Student: The target is a SLAP domain-containing protein from Bacillaceae.

Target sequence: MQKLAFESAWDRTLAEKDRHEIERVFSGIHAEGKEGYQAVLLKTAFNHKREFLITVLLNNYSKIPMSLLGKKVVYKEKNRTIGEFESAYTLEIPAETSMPWTFIFPAGSLIDPLDGDSGELIIS

Starting minibinder sequence: MPTDEEVIDLLFKLGKDLPSSFPFVAFVQDFVQNGATPEDLKELFKEEFPEYYNEEEFEKLLQ

A model of the two together, with the target as the first chain:
């Protein structure tokens, strides 16, 4: 059965209303019969350093823990690659577990302008 | 230099009342991953959450 978990920094600092939003999104996923990984987009923003932030719910549907270390992270809009980087995050997502996470694209790393359309985060 | 625990305590106080905590949680995530500093926290609040920025608290922390 799929579980919702929070990394410790998230667990300690997440505002109550944002926690409830994540719980609502998690309650609406359909894990039955799914394999692999999925990123459900929660929010995008730019920070004070002009870095693009993508917050997702990472759904690991597999029976194997997923490590983010060394993974290729790509953000696309309508099949246009907006940006990509190699993850140095040390997070490991347990088997059959969903966890929220924010991916930070370095300043100047976007290779195509944002359109504001629905985007997709792909981890490989 | 502030300790990681002192920074985290300040972050917890500040995060309770924010209208959205995602940029704030992203900073905390980045700080734990060693990609951010206490000075980055100060600049984050001055830029993103100016009405929640407390100069006295940050000066105490950074001393």
């Amino acid at each position: 059965m799929q579980k919702l978990a929070f990394e410790s920094a998230w667990d300690r600092t997440l505002a109550e209303k944002d926690r409830h939003e994540i719980e609502r999104v998690f309650s609406g996923i359909h894990a039955e019969g799914k394999e692999g990984y999925q990123a459900v987009l929660l929010k995008t923003a730019f920070n004070h350093k002009r870095e693009f932030l993508i917050t997702v719910l990472l759904n690991n549907y597999s029976k194997i823990p997923m490590s983010l270390l060394g993974k290729k992270v790509v953000y696309k809009e309508k099949n246009r690659t907006i940006g990509e980087f190699e993850s140095a995050y040390t997070l490991e997502i347990p088997a059959e577990t969903s966890m929220p996470w924010t991916f930070i694209f370095p300043a100047g790393s976007l290779i195509d302008p944002l359109d504001g359309d629905s985007g997709e985060l792909i981890i490989s | 230099m502030p300790t990681d625990e002192e920074v985290i305590d300040l972050l917890f106080k500040l995060g309770k009342d924010l209208p959205s905590s995602f940029p704030f949680v992203a900073f905390v995530q980045d700080f734990v991953q060693n990609g951010a500093t206490p000075e980055d926290l100060k600049e984050l609040f001055k830029e993103e959450f100016p009405e929640y920025y407390n100069e006295e608290e940050f000066e105490k922390l950074l001393q």

All structures and outcomes here are computed predictions, not experimental measurements. How does the binder change Val25Asp fare?

Tutor: It is inferior by the score. In the parent sequence, Val25 on helix 2 nestles against the target's Trp10, Thr13 and Leu14. With aspartate, no reliable binding pose is predicted, probably because burying a charge in this largely nonpolar patch is costly.

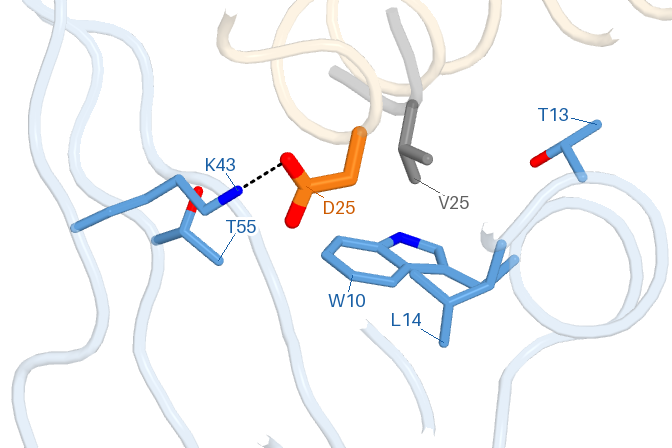
Val25Asp, with the old side chain in gray, the new one in orange and target residues, including Trp10, Thr13 and Leu14, in blue. Here and below, any dashes link polar atoms that lie close in one sampled model; the text follows the consensus of the predictions, so the two can differ.

Student: What about Phe24Ile, next door?

Tutor: That design is about level with the parent sequence, so Phe24 stays. Its ring rests on the target's Thr13, whereas isoleucine finds no lasting partner. The binder's Glu48 also loses contacts with the target's Asn47 and His48, at no apparent cost.

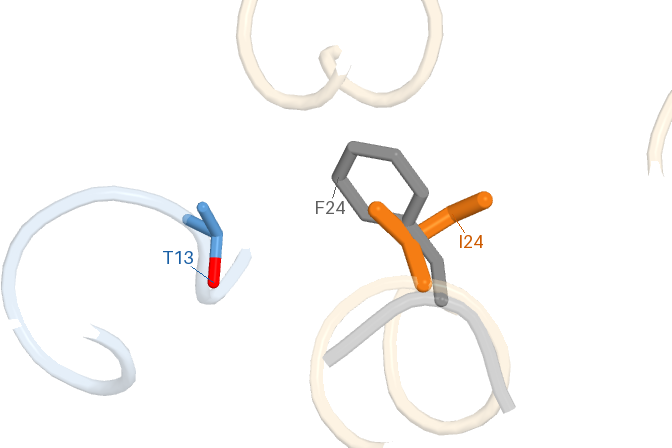
Phe24Ile beside the target's Thr13.

Student: And Asp40Glu, in helix 3?

Tutor: This one is superior by the score and becomes the parent sequence. Glutamate keeps the charge and adds a little length, but neither residue touches the target consistently, so the contacts don't explain the gain.

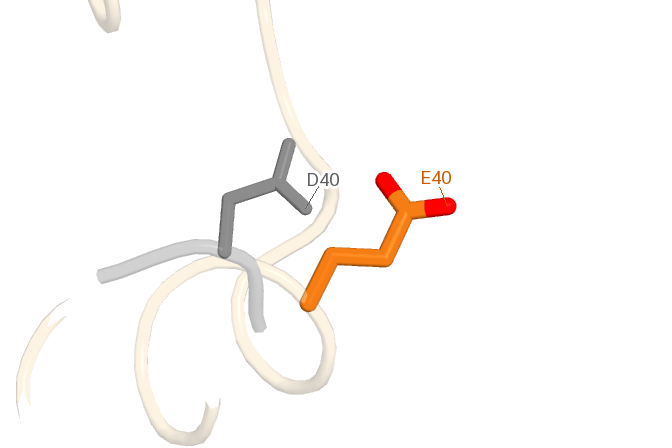
Asp40Glu, with the old binder laid onto the new pose and no target residue near enough to draw.

Student: What does Glu5Asp do in helix 1?

Tutor: The score is essentially unchanged, and Glu5 is retained. Glutamate only grazes the target's Arg12 here, while aspartate lies against it, forming a salt bridge and a backbone hydrogen bond. Extra contacts need not improve a design.

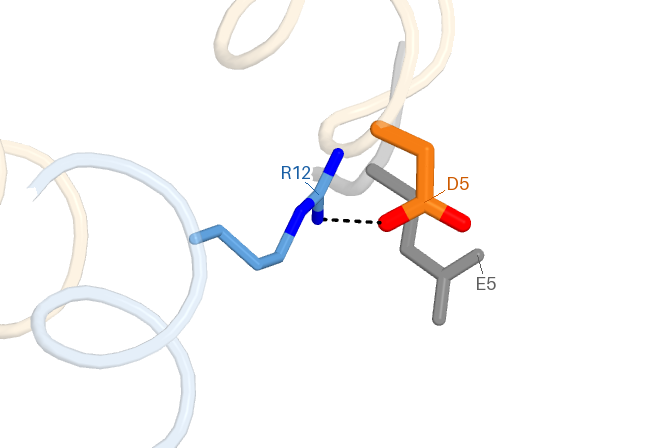
Glu5Asp next to the target's Arg12.

Student: How does Glu48Asn compare?

Tutor: By the score it is inferior. From helix 3, Glu48 touches the target's Asn47 and hydrogen-bonds to both the backbone and side chain of its His48. Asparagine still meets His48 but loses the rest, which suggests that glutamate's reach or charge matters.

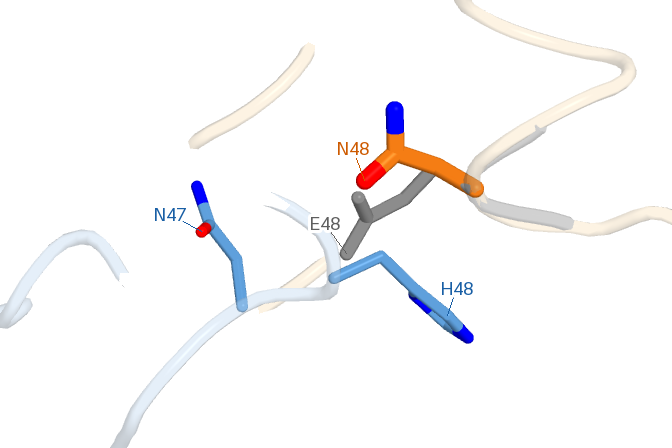
Glu48Asn with the target's Asn47 and His48.

Student: What happens with Ser20Phe?

Tutor: It comes out about even and is not carried forward. Ser20, in the loop before helix 2, just brushes the target's Asp18. Phenylalanine makes no persistent contact, so its ring seems to find nothing to cover.

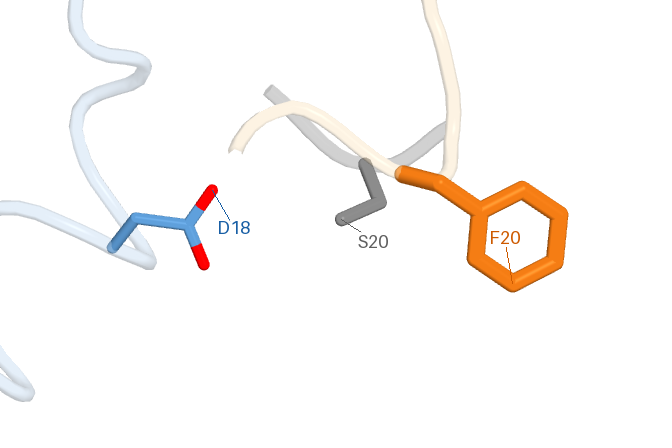
Ser20Phe near the target's Asp18.

Student: And Val25Leu + Leu44Trp together?

Tutor: The pair is far inferior by the score. Val25 had fitted against the target's Trp10, Thr13 and Leu14, and Leu44 on helix 3 had skimmed its Lys49. Now the binder cannot be placed with confidence. Both side chains grow, so crowding is plausible, but neither change can be blamed alone.

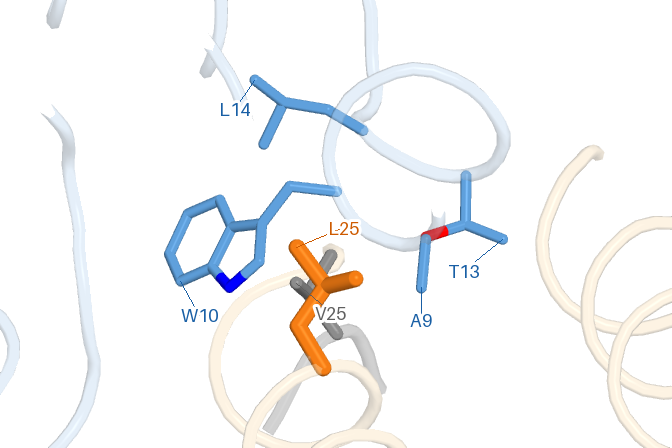
Val25Leu among the target's Ala9, Trp10, Thr13 and Leu14.

Student: What comes of Phe22Asn?

Tutor: The design is inferior by the score. Phe22 on helix 2 sits among the target's Trp10, Leu14, Asp18, Ile22, Lys43 and Thr55. Asparagine yields no dependable model of the complex, presumably because a small polar amide cannot replace the ring's broad nonpolar surface.

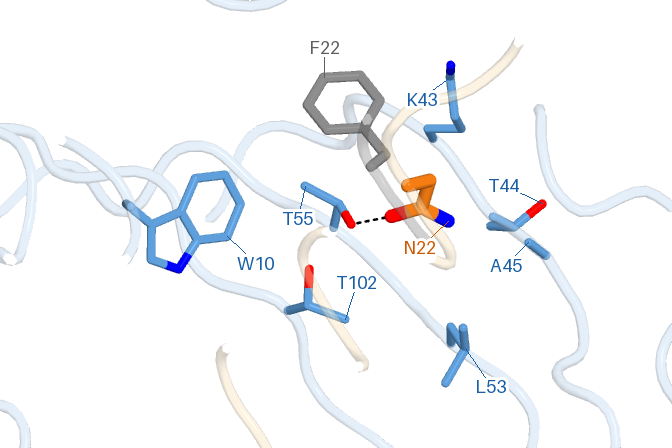
Phe22Asn with target residues including Trp10, Lys43, Leu53 and Thr55.

Student: How about Asp30Leu?

Tutor: It too scores as inferior. Both side chains lean from helix 2 onto the target's Ile104. Leucine might seem the natural partner for isoleucine, but it gains no new contact, and the reason for the drop is unclear.

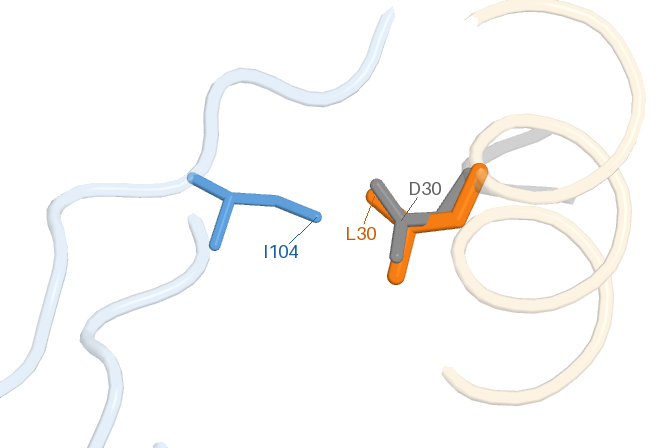
Asp30Leu against the target's Ile104.

Student: Where does Phe24Ser + Leu44Lys land?

Tutor: It is inferior to the parent sequence by the score. Ser24 gives up the contact with the target's Thr13, Lys44 loses leucine's light touch on the target's Lys49, and the binder's Pro19 loses its backbone hydrogen bond to the target's Lys17. Lost packing or repulsion between the lysines could each contribute.

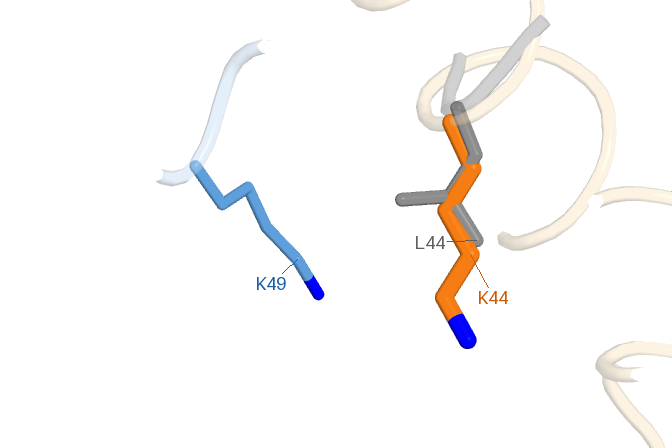
Leu44Lys near the target's Lys49.

Student: And Leu44Asp on its own?

Tutor: That is superior by the score, and it joins Asp40Glu in the parent sequence. Where leucine hardly reached the target's Lys49, aspartate forms a salt bridge with it, so complementary charge is the likely benefit. A salt bridge also appears between the binder's Glu5 and the target's Arg12.

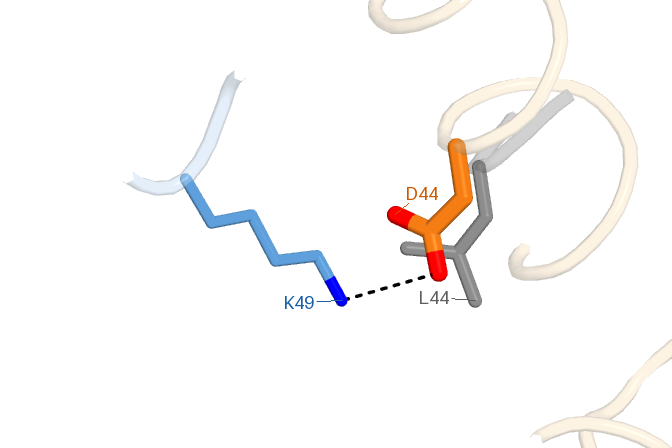
Leu44Asp beside the target's Lys49.

Student: What is the result for Gln29Leu?

Tutor: By the score, it is far inferior. Gln29 on helix 2 lies against the target's Trp101 and Thr102, hydrogen-bonding to its Trp10 and to the Thr102 backbone. With leucine, no convincing pose emerges. Its side chain is similar in size but cannot make those bonds, which probably explains the loss.

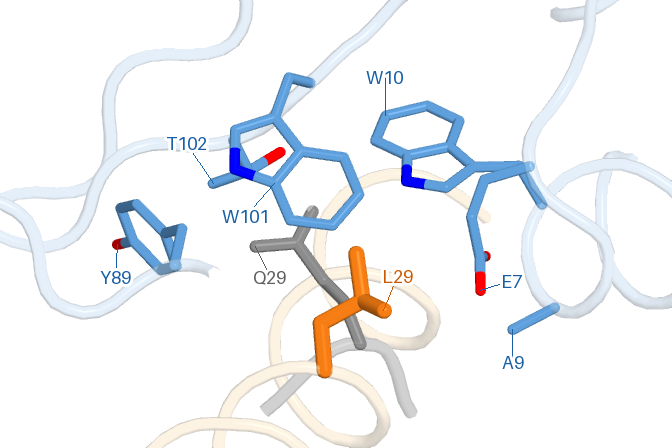
Gln29Leu amid target residues including Trp10, Trp101 and Thr102.

Student: What about Phe12Asn + Val25Thr?

Tutor: The design roughly ties with the parent sequence, which stands. On helix 1, Phe12 had covered the target's Arg12 and Thr13, while Asn12 hydrogen-bonds to the Arg12 backbone. Thr25 keeps the target's Trp10, loses Leu14 and hydrogen-bonds to Thr13, and the binder's Phe22 slips off the target's Thr55. Threonine's valine-like shape may be why it is tolerated, though the two changes could offset each other.

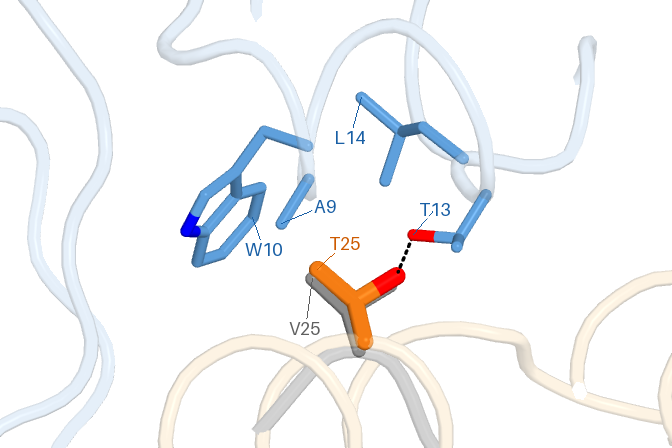
Val25Thr with the target's Ala9, Trp10, Thr13 and Leu14.

Student: How does Phe24Leu do?

Tutor: It is far superior by the score and is carried forward. Leucine only skims the target's Thr13, where the ring had rested, and the binder's Phe12 loses contact with the target's Arg12. These contacts explain neither the large gain nor why isoleucine brought none.

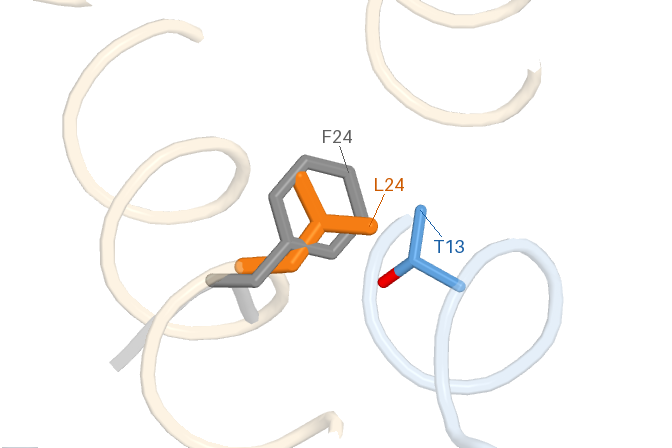
Phe24Leu next to the target's Thr13.

Student: And Phe22His?

Tutor: This design is far inferior by the score. Phenylalanine had engaged the target's Trp10, Asp18, Ile22, Lys43 and Thr55, and with histidine no trustworthy pose is predicted. A ring alone seems insufficient, and histidine is probably too polar for this site.

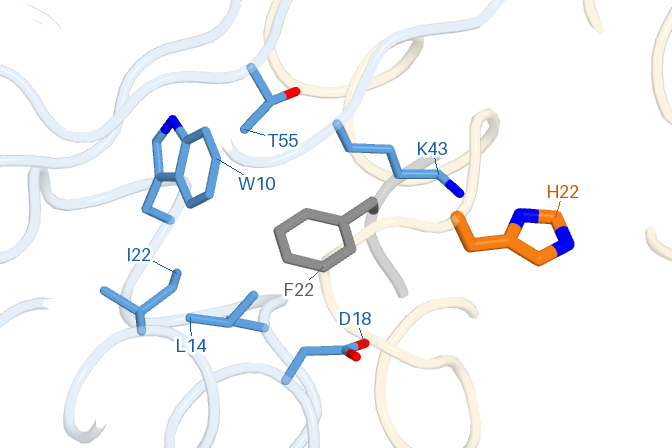
Phe22His laid onto the earlier design's pose, with the target's Trp10, Leu14, Asp18, Ile22, Lys43 and Thr55.

Student: What does Glu5Asp + Phe12Val give?

Tutor: A design that is superior by the score, so both changes enter the parent sequence. Asp5 keeps the salt bridge to the target's Arg12 and adds a backbone hydrogen bond to it. Val12 touches the target's Thr13 as phenylalanine did, and the binder's Leu24 now settles against that threonine. Glu5Asp alone was neutral in an earlier parent sequence, but the background has since changed, so the credit stays with the pair.

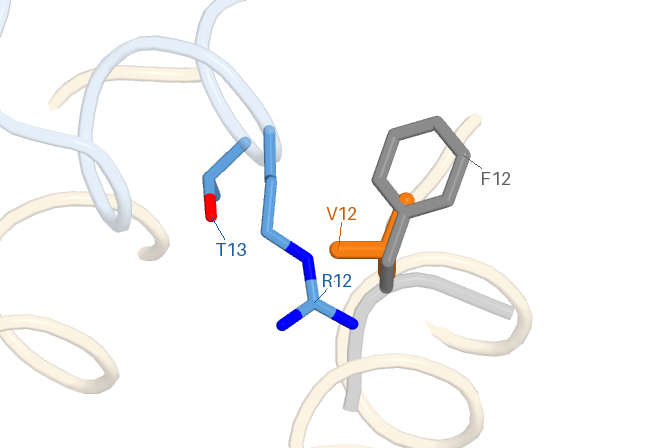
Phe12Val with the target's Arg12 and Thr13.

Student: How about Asp9Glu + Phe22Leu?

Tutor: It is comparable by the score, and neither change is kept. On helix 1, the salt bridge from Asp9 to the target's Arg12 fades to a glancing contact. Leu22 holds on to the target's Trp10 and Lys43 but not Asp18, Ile22 or Thr55. Set beside asparagine and histidine, this suggests that nonpolar character matters more here than aromaticity.

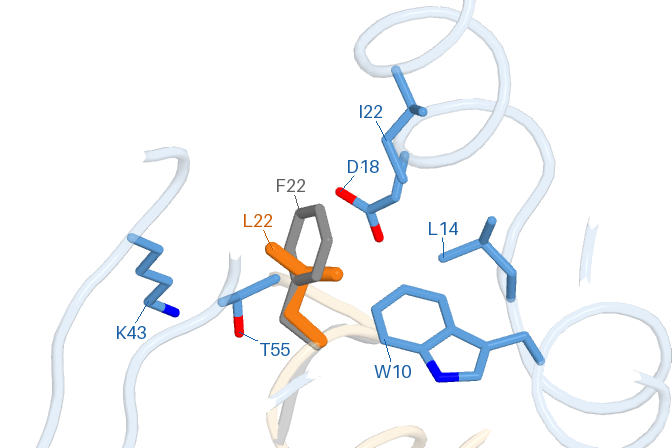
Phe22Leu among the target's Trp10, Leu14, Asp18, Ile22, Lys43 and Thr55.

Student: Which design is best overall?

Tutor: The one carrying Glu5Asp + Phe12Val + Phe24Leu + Asp40Glu + Leu44Asp. It is far superior to the start by the score, and its interface is predicted with confidence.

Its sequence is: MPTDDEVIDLLVKLGKDLPSSFPLVAFVQDFVQNGATPEELKEDFKEEFPEYYNEEEFEKLLQ

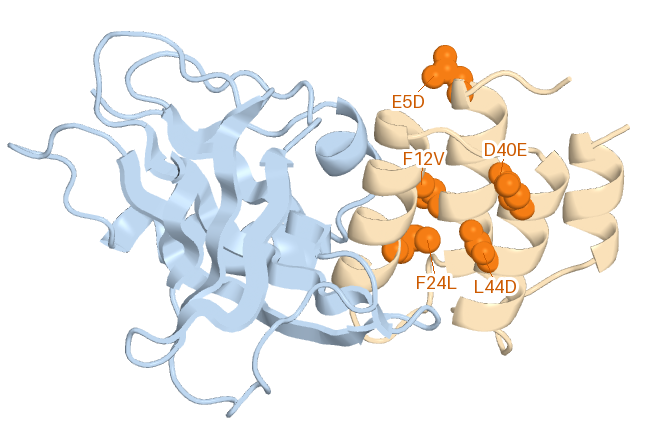
The whole final complex, with the target in pale blue, the binder in pale orange and the side chains that differ from the start as orange spheres.

Student: So what does this target want from a binder?

Tutor: The predictions favor an interface centered on helix 2, around the target's Trp10. That means a nonpolar residue such as phenylalanine at binder position 22, a compact, uncharged one such as valine at 25, and a hydrogen-bonding glutamine at 29. The binder's Ser21 and Gln33 add modelled hydrogen bonds, though neither is varied here.

On the flanks, they favor acidic binder residues: Asp5 and Asp9 facing the target's Arg12, Asp44 facing its Lys49, and Glu48 reaching its His48. They also prefer the binder's Leu24 and Glu40, for reasons the contacts leave open, and Val12 in combination with Asp5.

They disfavor asparagine or histidine at binder position 22, aspartate at 25, leucine at 29 or 30, and asparagine at 48. The same goes for enlarging 25 and 44 together, or pairing serine at 24 with lysine at 44.